Nanobody variants against a helix-turn-helix domain protein from Oxalobacteraceae

The target was a helix-turn-helix domain protein from Oxalobacteraceae, possibly a single domain of it: MRSIGEILKEERLRLAMNQDDFAAVGGLKRRAQTLYEQNERSPDAVYLRALAAIGVDVQYILTGEQAASALTQFEKDLLAGYRNLDQRGKAGVLGMINGMNAEPGDMQHHFIKQPVSGRTNSR

The starting nanobody, numbered sequentially rather than by an antibody scheme: QVQLVESGGGLVQPGGSLRLSCAASRSLSSMALVGWYRQAPGKERESVASHNKNGFINYADSVKGRFTISRDNAKNTVYLQMNSLKPEDTAVYYCTTIDSYKGRRSWGQGTQVTVSS

This is the structural model for those sequences.
């Protein structure tokens, strides 16, 4: 399995960021970033939460496995559209889905039953 | 993507103070990082101060204790308060942001700060 430091560097380069800028987003100086990427120190949760805000895949860093790797393009478009809706719009979409999946005569709080992907491979 | 306009530079004596301002064309509260860089004659551009979205602040060692970065989200403006200025602080100061979309950096055009005895 690839190391945390290796994946962290990969994610930084994917975002086209140097170590100074990446560390600054995480609330740290460049030296700390260098040590993380060399596996000399482990990143803490506060640093990782800050990096998640710019699209760093923290699950990938911690587990070696990327989230949601099996989504179709339609599913990606659906999620992007849903996320762009206001609260009322989101409720409307969920209401339609729940209504289409509900048994006759049952109008209460049905959530969409989604297939649970198989057990994720822990490191 | 974001336009940044610096102001507040000028000529000041050693030991003096200046306050730099940077007005942004987009919301600063959503930026991953907002900060200040400087470039002295014949030197590379260097980080001076930065403020990330989670509230962490970094300063260059050479300015720590003398400079303070702050921001006013209502005015969409970031500030650099520079106290106890030294001739070594003479540089063009650039406002900069890193956005939350692929970490893209934007720069202002810079403002000159000159500290001379």
């Amino acid at each position: 399995m690839r190391s945390i430091g290796e994946i962290l560097k990969e994610e930084r380069l994917r975002l086209a960021m140097n170590q100074d800028d990446f560390a600054a987003v995480g609330g740290l100086k460049r030296r700390a970033q260098t040590l993380y990427e060399q596996n000399e120190r482990s990143p803490d949760a506060v640093y990782l939460r800050a990096l998640a805000a710019i699209g760093v895949d923290v699950q990938y860093i911690l587990t070696g496995e990327q989230a949601a790797s099996a989504l179709t393009q339609f599913e990606k478009d659906l999620l992007a559209g849903y996320r762009n809706l206001d609260q009322r719009g989101k409720a409307g979409v969920l209401g339609m889905i729940n209504g289409m999946n509900a048994e006759p005569g049952d109008m209460q709080h049905h959530f969409i039953k989604q297939p649970v992907s198989g057990r994720t491979n822990s490191r | 993507q974001v336009q940044l306009v610096e102001s507040g530079g000028g000529l000041v004596q050693p030991g003096g103070s200046l306050r730099l301002s940077c007005a942004a064309s987009r919301s600063l509260s959503s930026m991953a990082l907002v900060g200040w860089y400087r470039q002295a004659p014949g030197k590379e551009r260097e980080s001076v101060a930065s403020h990330n979205k989670n509230g962490f602040i970094n300063y260059a060692d050479s300015v720590k204790g003398r400079f303070t970065i702050s921001r006013d989200n209502a005015k969409n403006t970031v500030y650099l308060q520079m106290n106890s200025l030294k001739p070594e602080d003479t540089a063009v100061y650039y406002c900069t942001t890193i956005d939350s979309y692929k970490g893209r950096r934007s720069w202002g055009q810079g403002t000159q700060v000159t500290v001379s005895s």

All structures and binding outcomes here were computed predictions, and none was measured in an experiment.

All told, the F56M variant was predicted to bind about as well as the starting design. In the binder's CDR2, F56 lay against target loop residue G27. Methionine kept that contact and also reached target V46, which suggested that an aromatic ring was not essential here. The starting design remained the template, the best design so far and the base for the next variant.

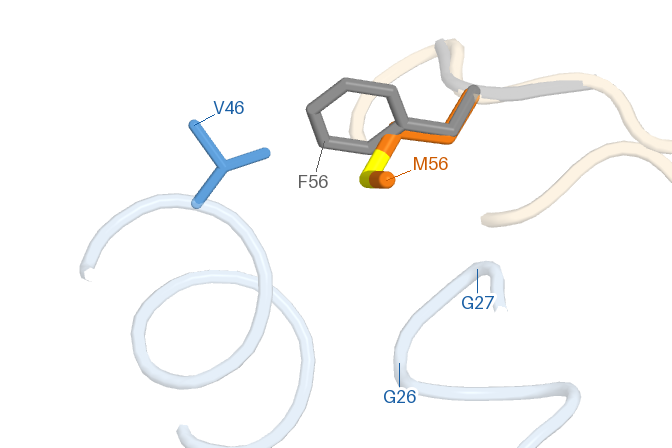
F56M near target G26, G27 and V46, with the old binder laid onto the new pose (old side chain gray, new one orange, target residues blue). The close-ups each come from a single predicted structure, whose polar contacts are dashed; only those that persist from model to model count as bonds in the text.

A32S/N54S was predicted to be unfavorable for binding. In the template, A32 in CDR1 touched target V25 and N54 in CDR2 touched target A50. The variant could not be placed reliably on the target. A hydroxyl may have been unwelcome beside the nonpolar valine, or the shorter side chain at 54 may have lost its reach, but the effects could not be separated. Neither change was kept.

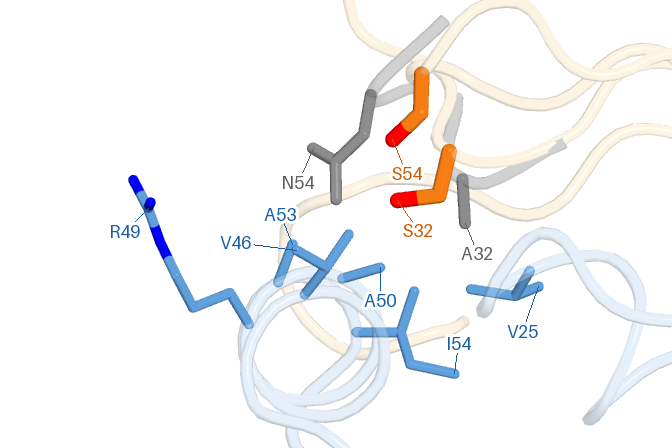
A32S/N54S with target V25, V46, R49, A50, A53 and I54.

For the binder in complex with the target, L33I was computed to reduce affinity. L33 in CDR1 rested against A24 and V25 on a target helix, whereas the isoleucine variant had no dependable binding position and was dropped. The two side chains are alike in size and hydrophobicity, so shape probably mattered: isoleucine branches closer to the backbone.

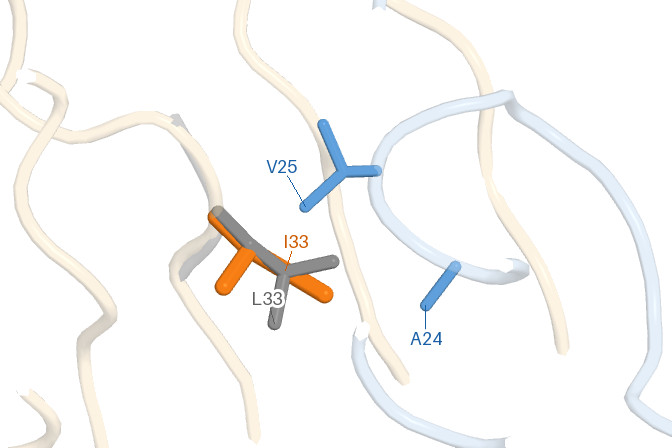
L33I beside target A24 and V25, with the variant laid onto the template's pose.

The binder was altered by N54R/F56Y, and its predicted grip on the target stayed about as it was. The original residues had met target A50 and G27, respectively. The variant's placement was uncertain, so the contacts could not explain why a long, charged side chain and an added hydroxyl were tolerated. The template was unchanged.

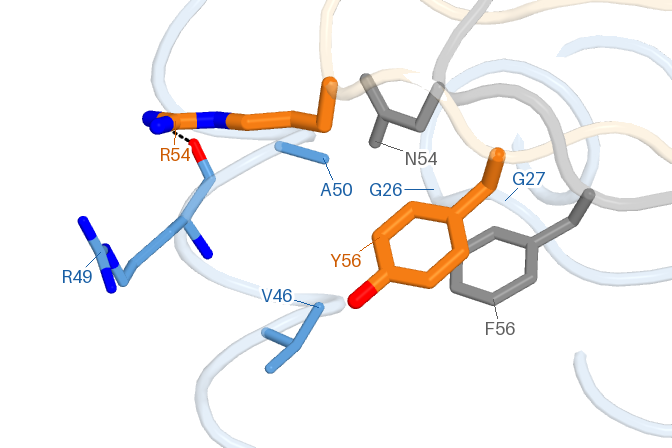
N54R/F56Y with target G26, G27, V46, R49 and A50.

Variant L33K/G103V behaved in the model as a compromised binder and was set aside. Binder L33 had covered target A24 and V25, while G103 in CDR3 had only grazed target M17. No trustworthy arrangement emerged for the variant. Putting a charge against a nonpolar patch was a plausible cost, though valine could also have strained CDR3.

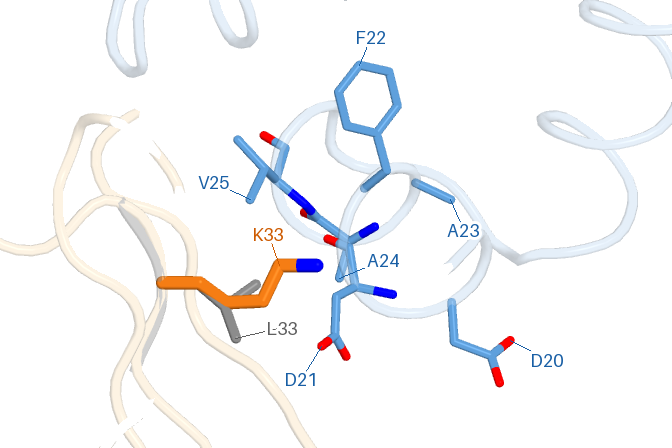
L33K with target D20, D21, F22, A23, A24 and V25, with the variant laid onto the template's pose.

Set against the template, the I98A variant was predicted to bind more weakly. I98 in CDR3 lay across target D21 and V25, one helical turn apart. The variant's contacts could not be established, but a methyl group was probably too small to cover the same surface. Isoleucine was retained.

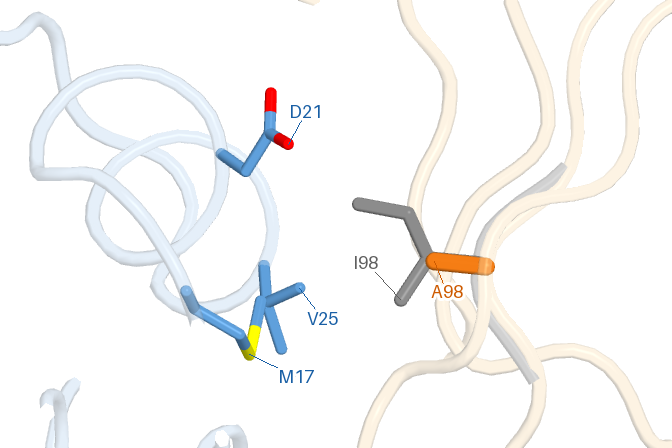
I98A near target M17, D21 and V25, with the variant laid onto the template's pose.

Overall, the A32L variant was expected to bind the target more weakly. Binder A32 had sat against target V25, and with leucine there the complex was poorly defined. Leucine suits valine chemically, so lack of room was the likelier problem, although the larger side chain could also have disturbed CDR1 itself. Alanine stayed.

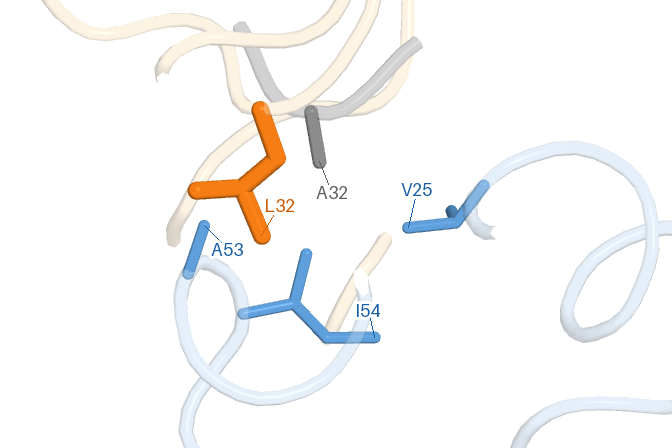
A32L with target V25, A53 and I54.

L33Q/K102R/G103I was computed to be unfavorable for binding and was discarded. In the template, L33 contacted target A24 and V25, while K102 and G103 brushed target L15 and M17, respectively. The variant had no credible docked position. No single change could be blamed, but isoleucine, lysine and glutamine at 33 had all appeared in variants predicted to be weaker, consistent with a need for both leucine's shape and its nonpolar character.

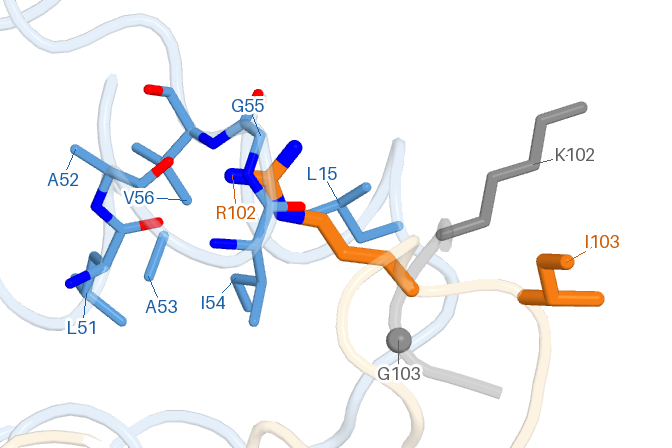
K102R/G103I near target L15, L51, A52, A53, I54, G55 and V56, with the variant laid onto the template's pose.

In the modelled complex, N54L/Y101G enhanced affinity by a large margin. Binder N54 had touched target A50, and leucine lay against both A50 and R49, whose long aliphatic stem can suit a hydrophobic neighbor. In CDR3, Y101 had made no consistent contact, whereas G101 formed backbone-to-backbone hydrogen bonds with target A53 and G55. Glycine may have let the loop bend close enough to pair with the end of that helix, though neither change was tested alone. Binder A32 lost its contact with target V25, as did binder F56 with target G27. This variant became the template.

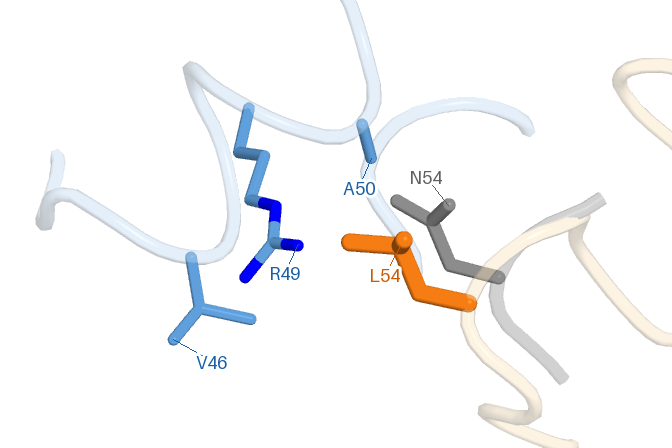
N54L with target V46, R49 and A50.

The binder was altered by L33Y/L54I/G101S, and its predicted grip was greatly loosened. The changes affected the leucine on target A24 and V25, the leucine on target R49 and A50, and the glycine bonded to target A53 and G55. Where the variant would sit was unclear. A bulky ring, altered branching or a less flexible backbone could each have contributed, and none was carried forward.

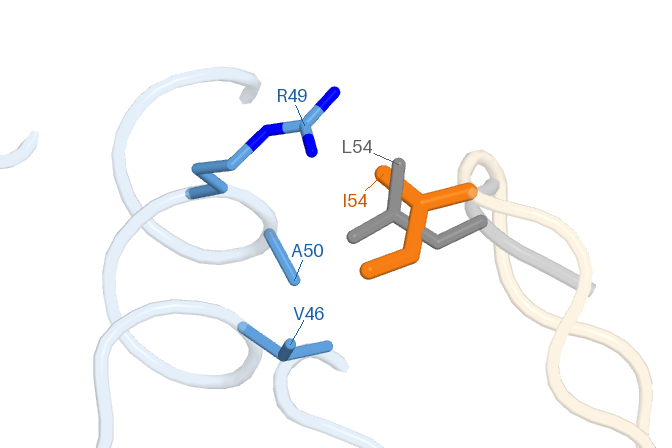
L54I with target V46, R49 and A50.

Variant N52R was modelled as a severely compromised binder. N52 in CDR2 had made a hydrogen bond to the backbone of target V25, and the arginine variant found no convincing fit. Asparagine's short amide suits a backbone partner at close range, where the much longer, charged arginine probably could not be accommodated. The template kept N52.

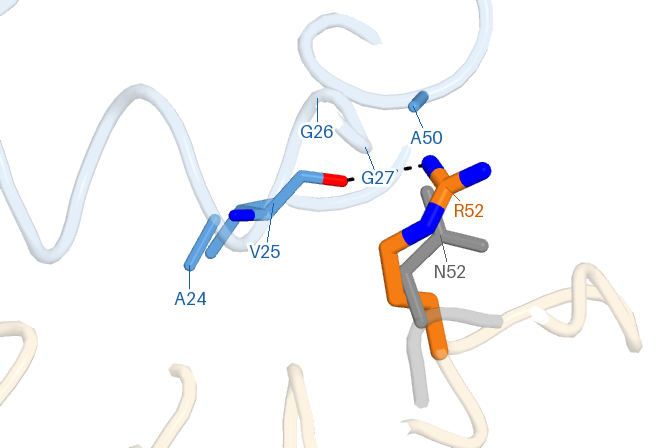
N52R with target A24, V25, G26, G27 and A50.

Compared with the template, the R105K variant was predicted to bind more tightly. R105 in CDR3 formed a salt bridge with target D21, and lysine preserved it while also nestling against that residue. Elsewhere, binder F56 regained target G27 and binder N58 gained a hydrogen bond to the backbone of target L28, while binder L54 lost target R49. The slimmer charged group may have let the nanobody settle closer to the target loop. R105K was carried into the template.

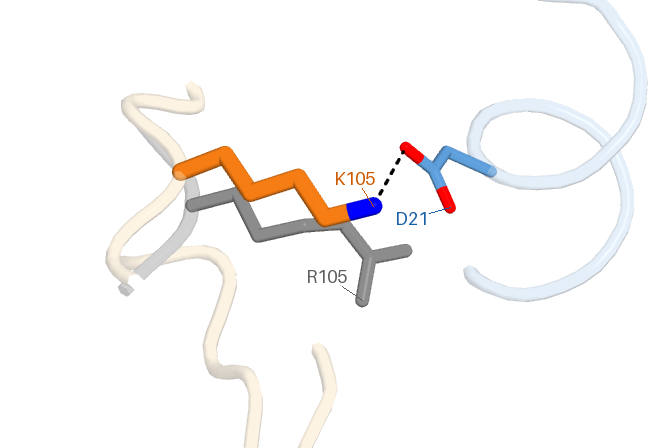
R105K with target D21.

On balance, the N58D/S100L variant was predicted to bind more weakly and was not adopted. N58 in CDR2 had hydrogen-bonded to the backbone of target G27 and L28 and leaned on K29. Aspartate, whose side chain cannot donate a hydrogen bond, lost the backbone bonds. It formed a salt bridge with K29, but binder framework residue D61 lost its own, so the new pairing probably added little. In CDR3, leucine at 100 turned a marginal contact with target A53 into a fuller one.

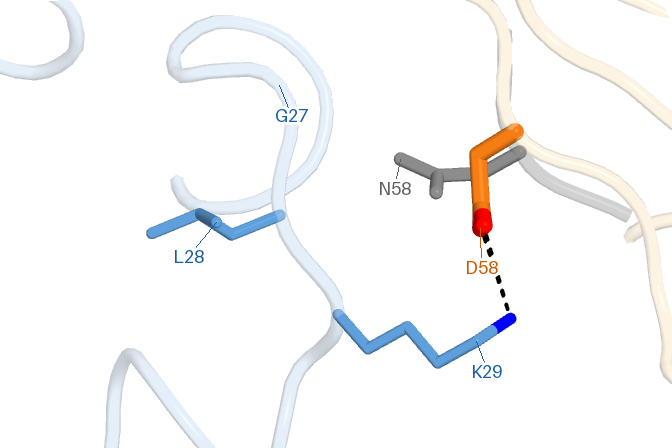
N58D with target G27, L28 and K29.

N58D/K102N was predicted to be strongly unfavorable for binding. Binder D58 again gave up the backbone bonds and paired with target K29 in place of binder D61. Also lost were the backbone hydrogen bonds from binder Y59 to target K29 and from binder G101 to target G55. Binder N102, like the lysine, only skimmed target L15 and I54. The recurring losses cast suspicion on N58D, and the template stood.

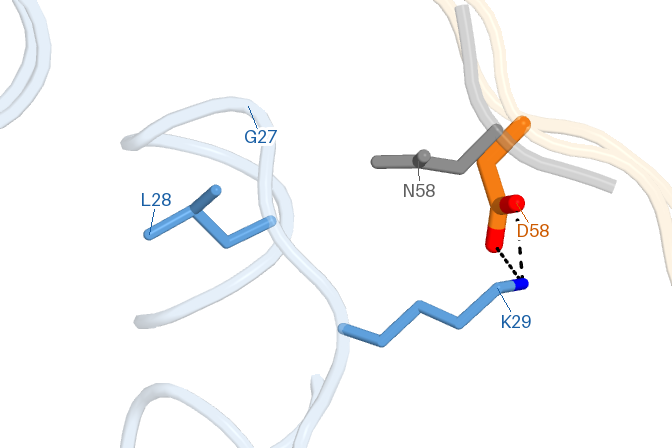
N58D beside target G27, L28 and K29.

For the complex as modelled, L33V/L54I/G103S reduced affinity. Binder V33 still met target A24 and V25, and binder I54 added target V46 to the contact with A50. Binder S103 went from glycine's faint contacts to lying against target L15 and M17, with a hydrogen bond to the L15 backbone. However, binder N52 and I98 no longer pressed on target V25, and binder N58 touched target L28 without its hydrogen bond. Gains at the edge apparently did not repay those losses, and the variant was dropped.

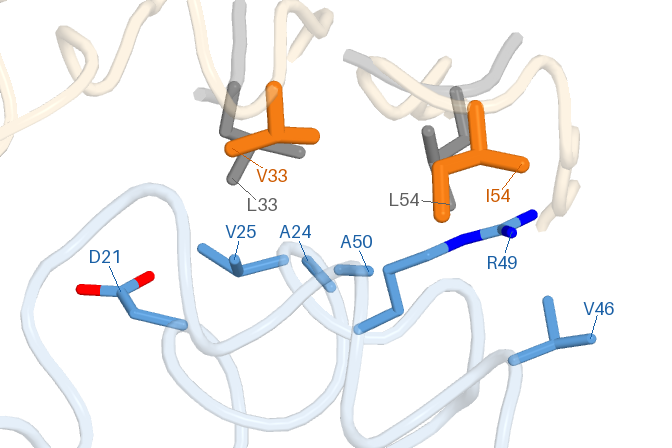
L33V/L54I with target D21, A24, V25, V46, R49 and A50.

The binder was altered by L54V/G101A/K105R, and its computed hold on the target became much looser. Binder V54 still reached target A50, and R105 kept the salt bridge to target D21 without lysine's close fit. Binder A101 lost the backbone bonds to target A53 and G55 and merely grazed target I54, while binder N58 slipped off target K29. Undoing R105K probably cost something, and even a methyl group at 101 seemed to hinder backbone pairing. None of the changes was kept.

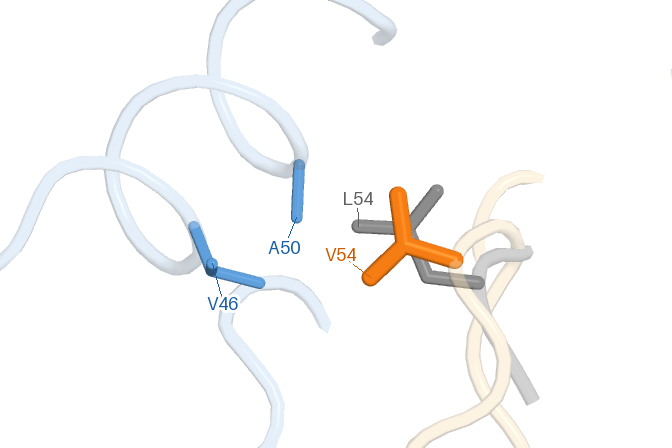
L54V with target V46 and A50.

Variant M31F/K102N behaved in the prediction as a binder roughly equivalent to the template, which was retained. Neither methionine nor phenylalanine at CDR1 position 31 engaged the target consistently, and binder position 102 stayed at the fringe of target L15 and I54. Binder I98 gained target M17, while binder G101 lost its bond to target G55. K102N thus looked tolerable, which pointed further to N58D as the main liability in N58D/K102N.

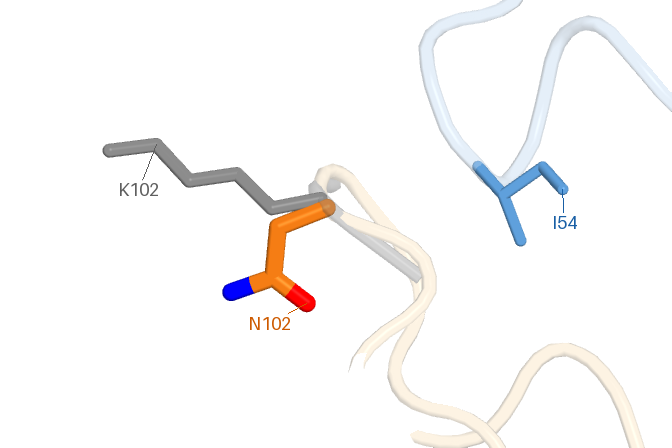
K102N with target I54.

Relative to the template, the D99F/G101D variant was expected to bind more weakly and was rejected. Binder position 99 had only a glancing contact with target I54, before and after. Binder D101 lost the backbone bonds to target A53 and G55, leaving a light touch on target I54, and binder I98 came away from target V25. Alanine had lost the same bonds, so the absence of glycine was a likelier explanation than the added charge.

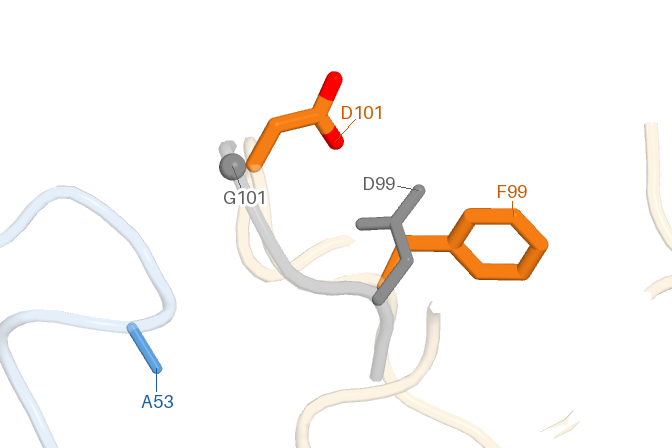
D99F/G101D with target A53.

All told, the D99E/S100L/K102N variant was predicted to bind the target more strongly, and it became the template. Binder L100 rested on target A53, which serine had scarcely reached, while E99 and N102 remained as peripheral as their predecessors. In the binder's framework, Y37 gained a hydrogen bond to target N18 and contact with D21, and S47 met target D20. In exchange, binder L54 left target A50, binder F56 left target V46, and binder N58 lost its bond to target G27. Leucine against alanine was a plausible hydrophobic gain, but S100L was never tested alone and had also appeared in the unfavorable N58D/S100L.

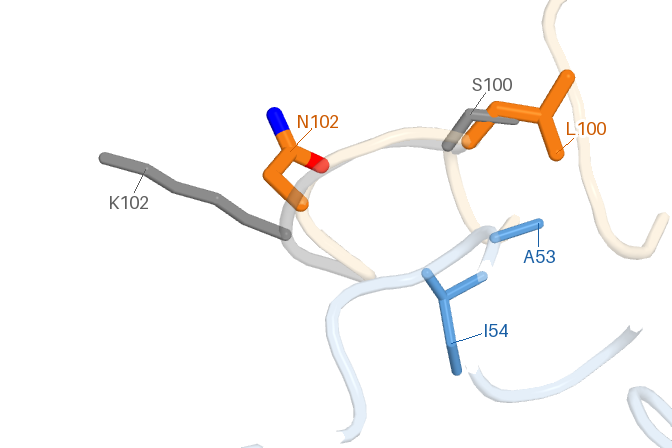
S100L/K102N with target A53 and I54.

The best design overall carried N54L/D99E/S100L/Y101G/K102N/R105K. It was predicted to bind far better than the starting nanobody, with moderate confidence in its modelled interface.

Its sequence: QVQLVESGGGLVQPGGSLRLSCAASRSLSSMALVGWYRQAPGKERESVASHNKLGFINYADSVKGRFTISRDNAKNTVYLQMNSLKPEDTAVYYCTTIELGNGRKSWGQGTQVTVSS

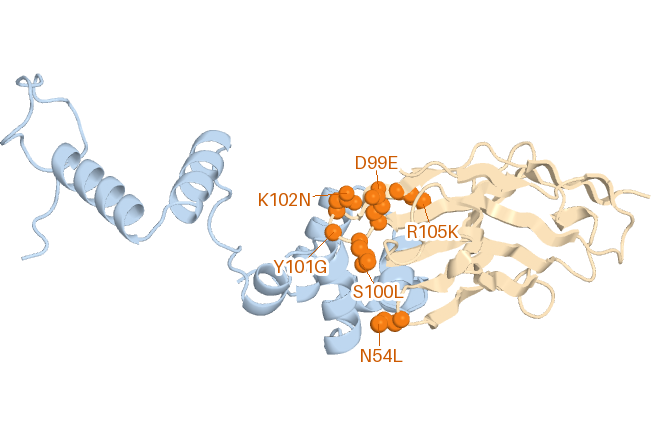
The whole final complex, with the target pale blue, the binder pale orange and the side chains that differ from the start as orange spheres.

The predictions favored a binder that covered the target helix bearing D21, A24 and V25 with well-fitted hydrophobic side chains, leucine at binder position 33 and isoleucine at 98. They favored lysine over arginine at 105 as the partner for target D21, with binder Y37 hydrogen-bonding to target N18 and D21. Short, neutral amides at binder positions 52 and 58 suited the target backbone at A24, V25 and L28, and either phenylalanine or methionine at 56 served against target G27.

Near target A53, the favored CDR3 had leucine at 100 and glycines at 101 and 103, whose backbones paired with target A53 and I54 in the final complex. Binder L54 arrived with a large predicted gain but ended without its target contacts, so its own value remained uncertain.

The predictions argued against enlarging binder A32, replacing L33, putting arginine at 52 or trimming I98. On the evidence of combined changes, they also disfavored aspartate at 58 and giving up glycine at 101. New contacts at the edge did not improve predicted binding when the fit around target V25 was lost.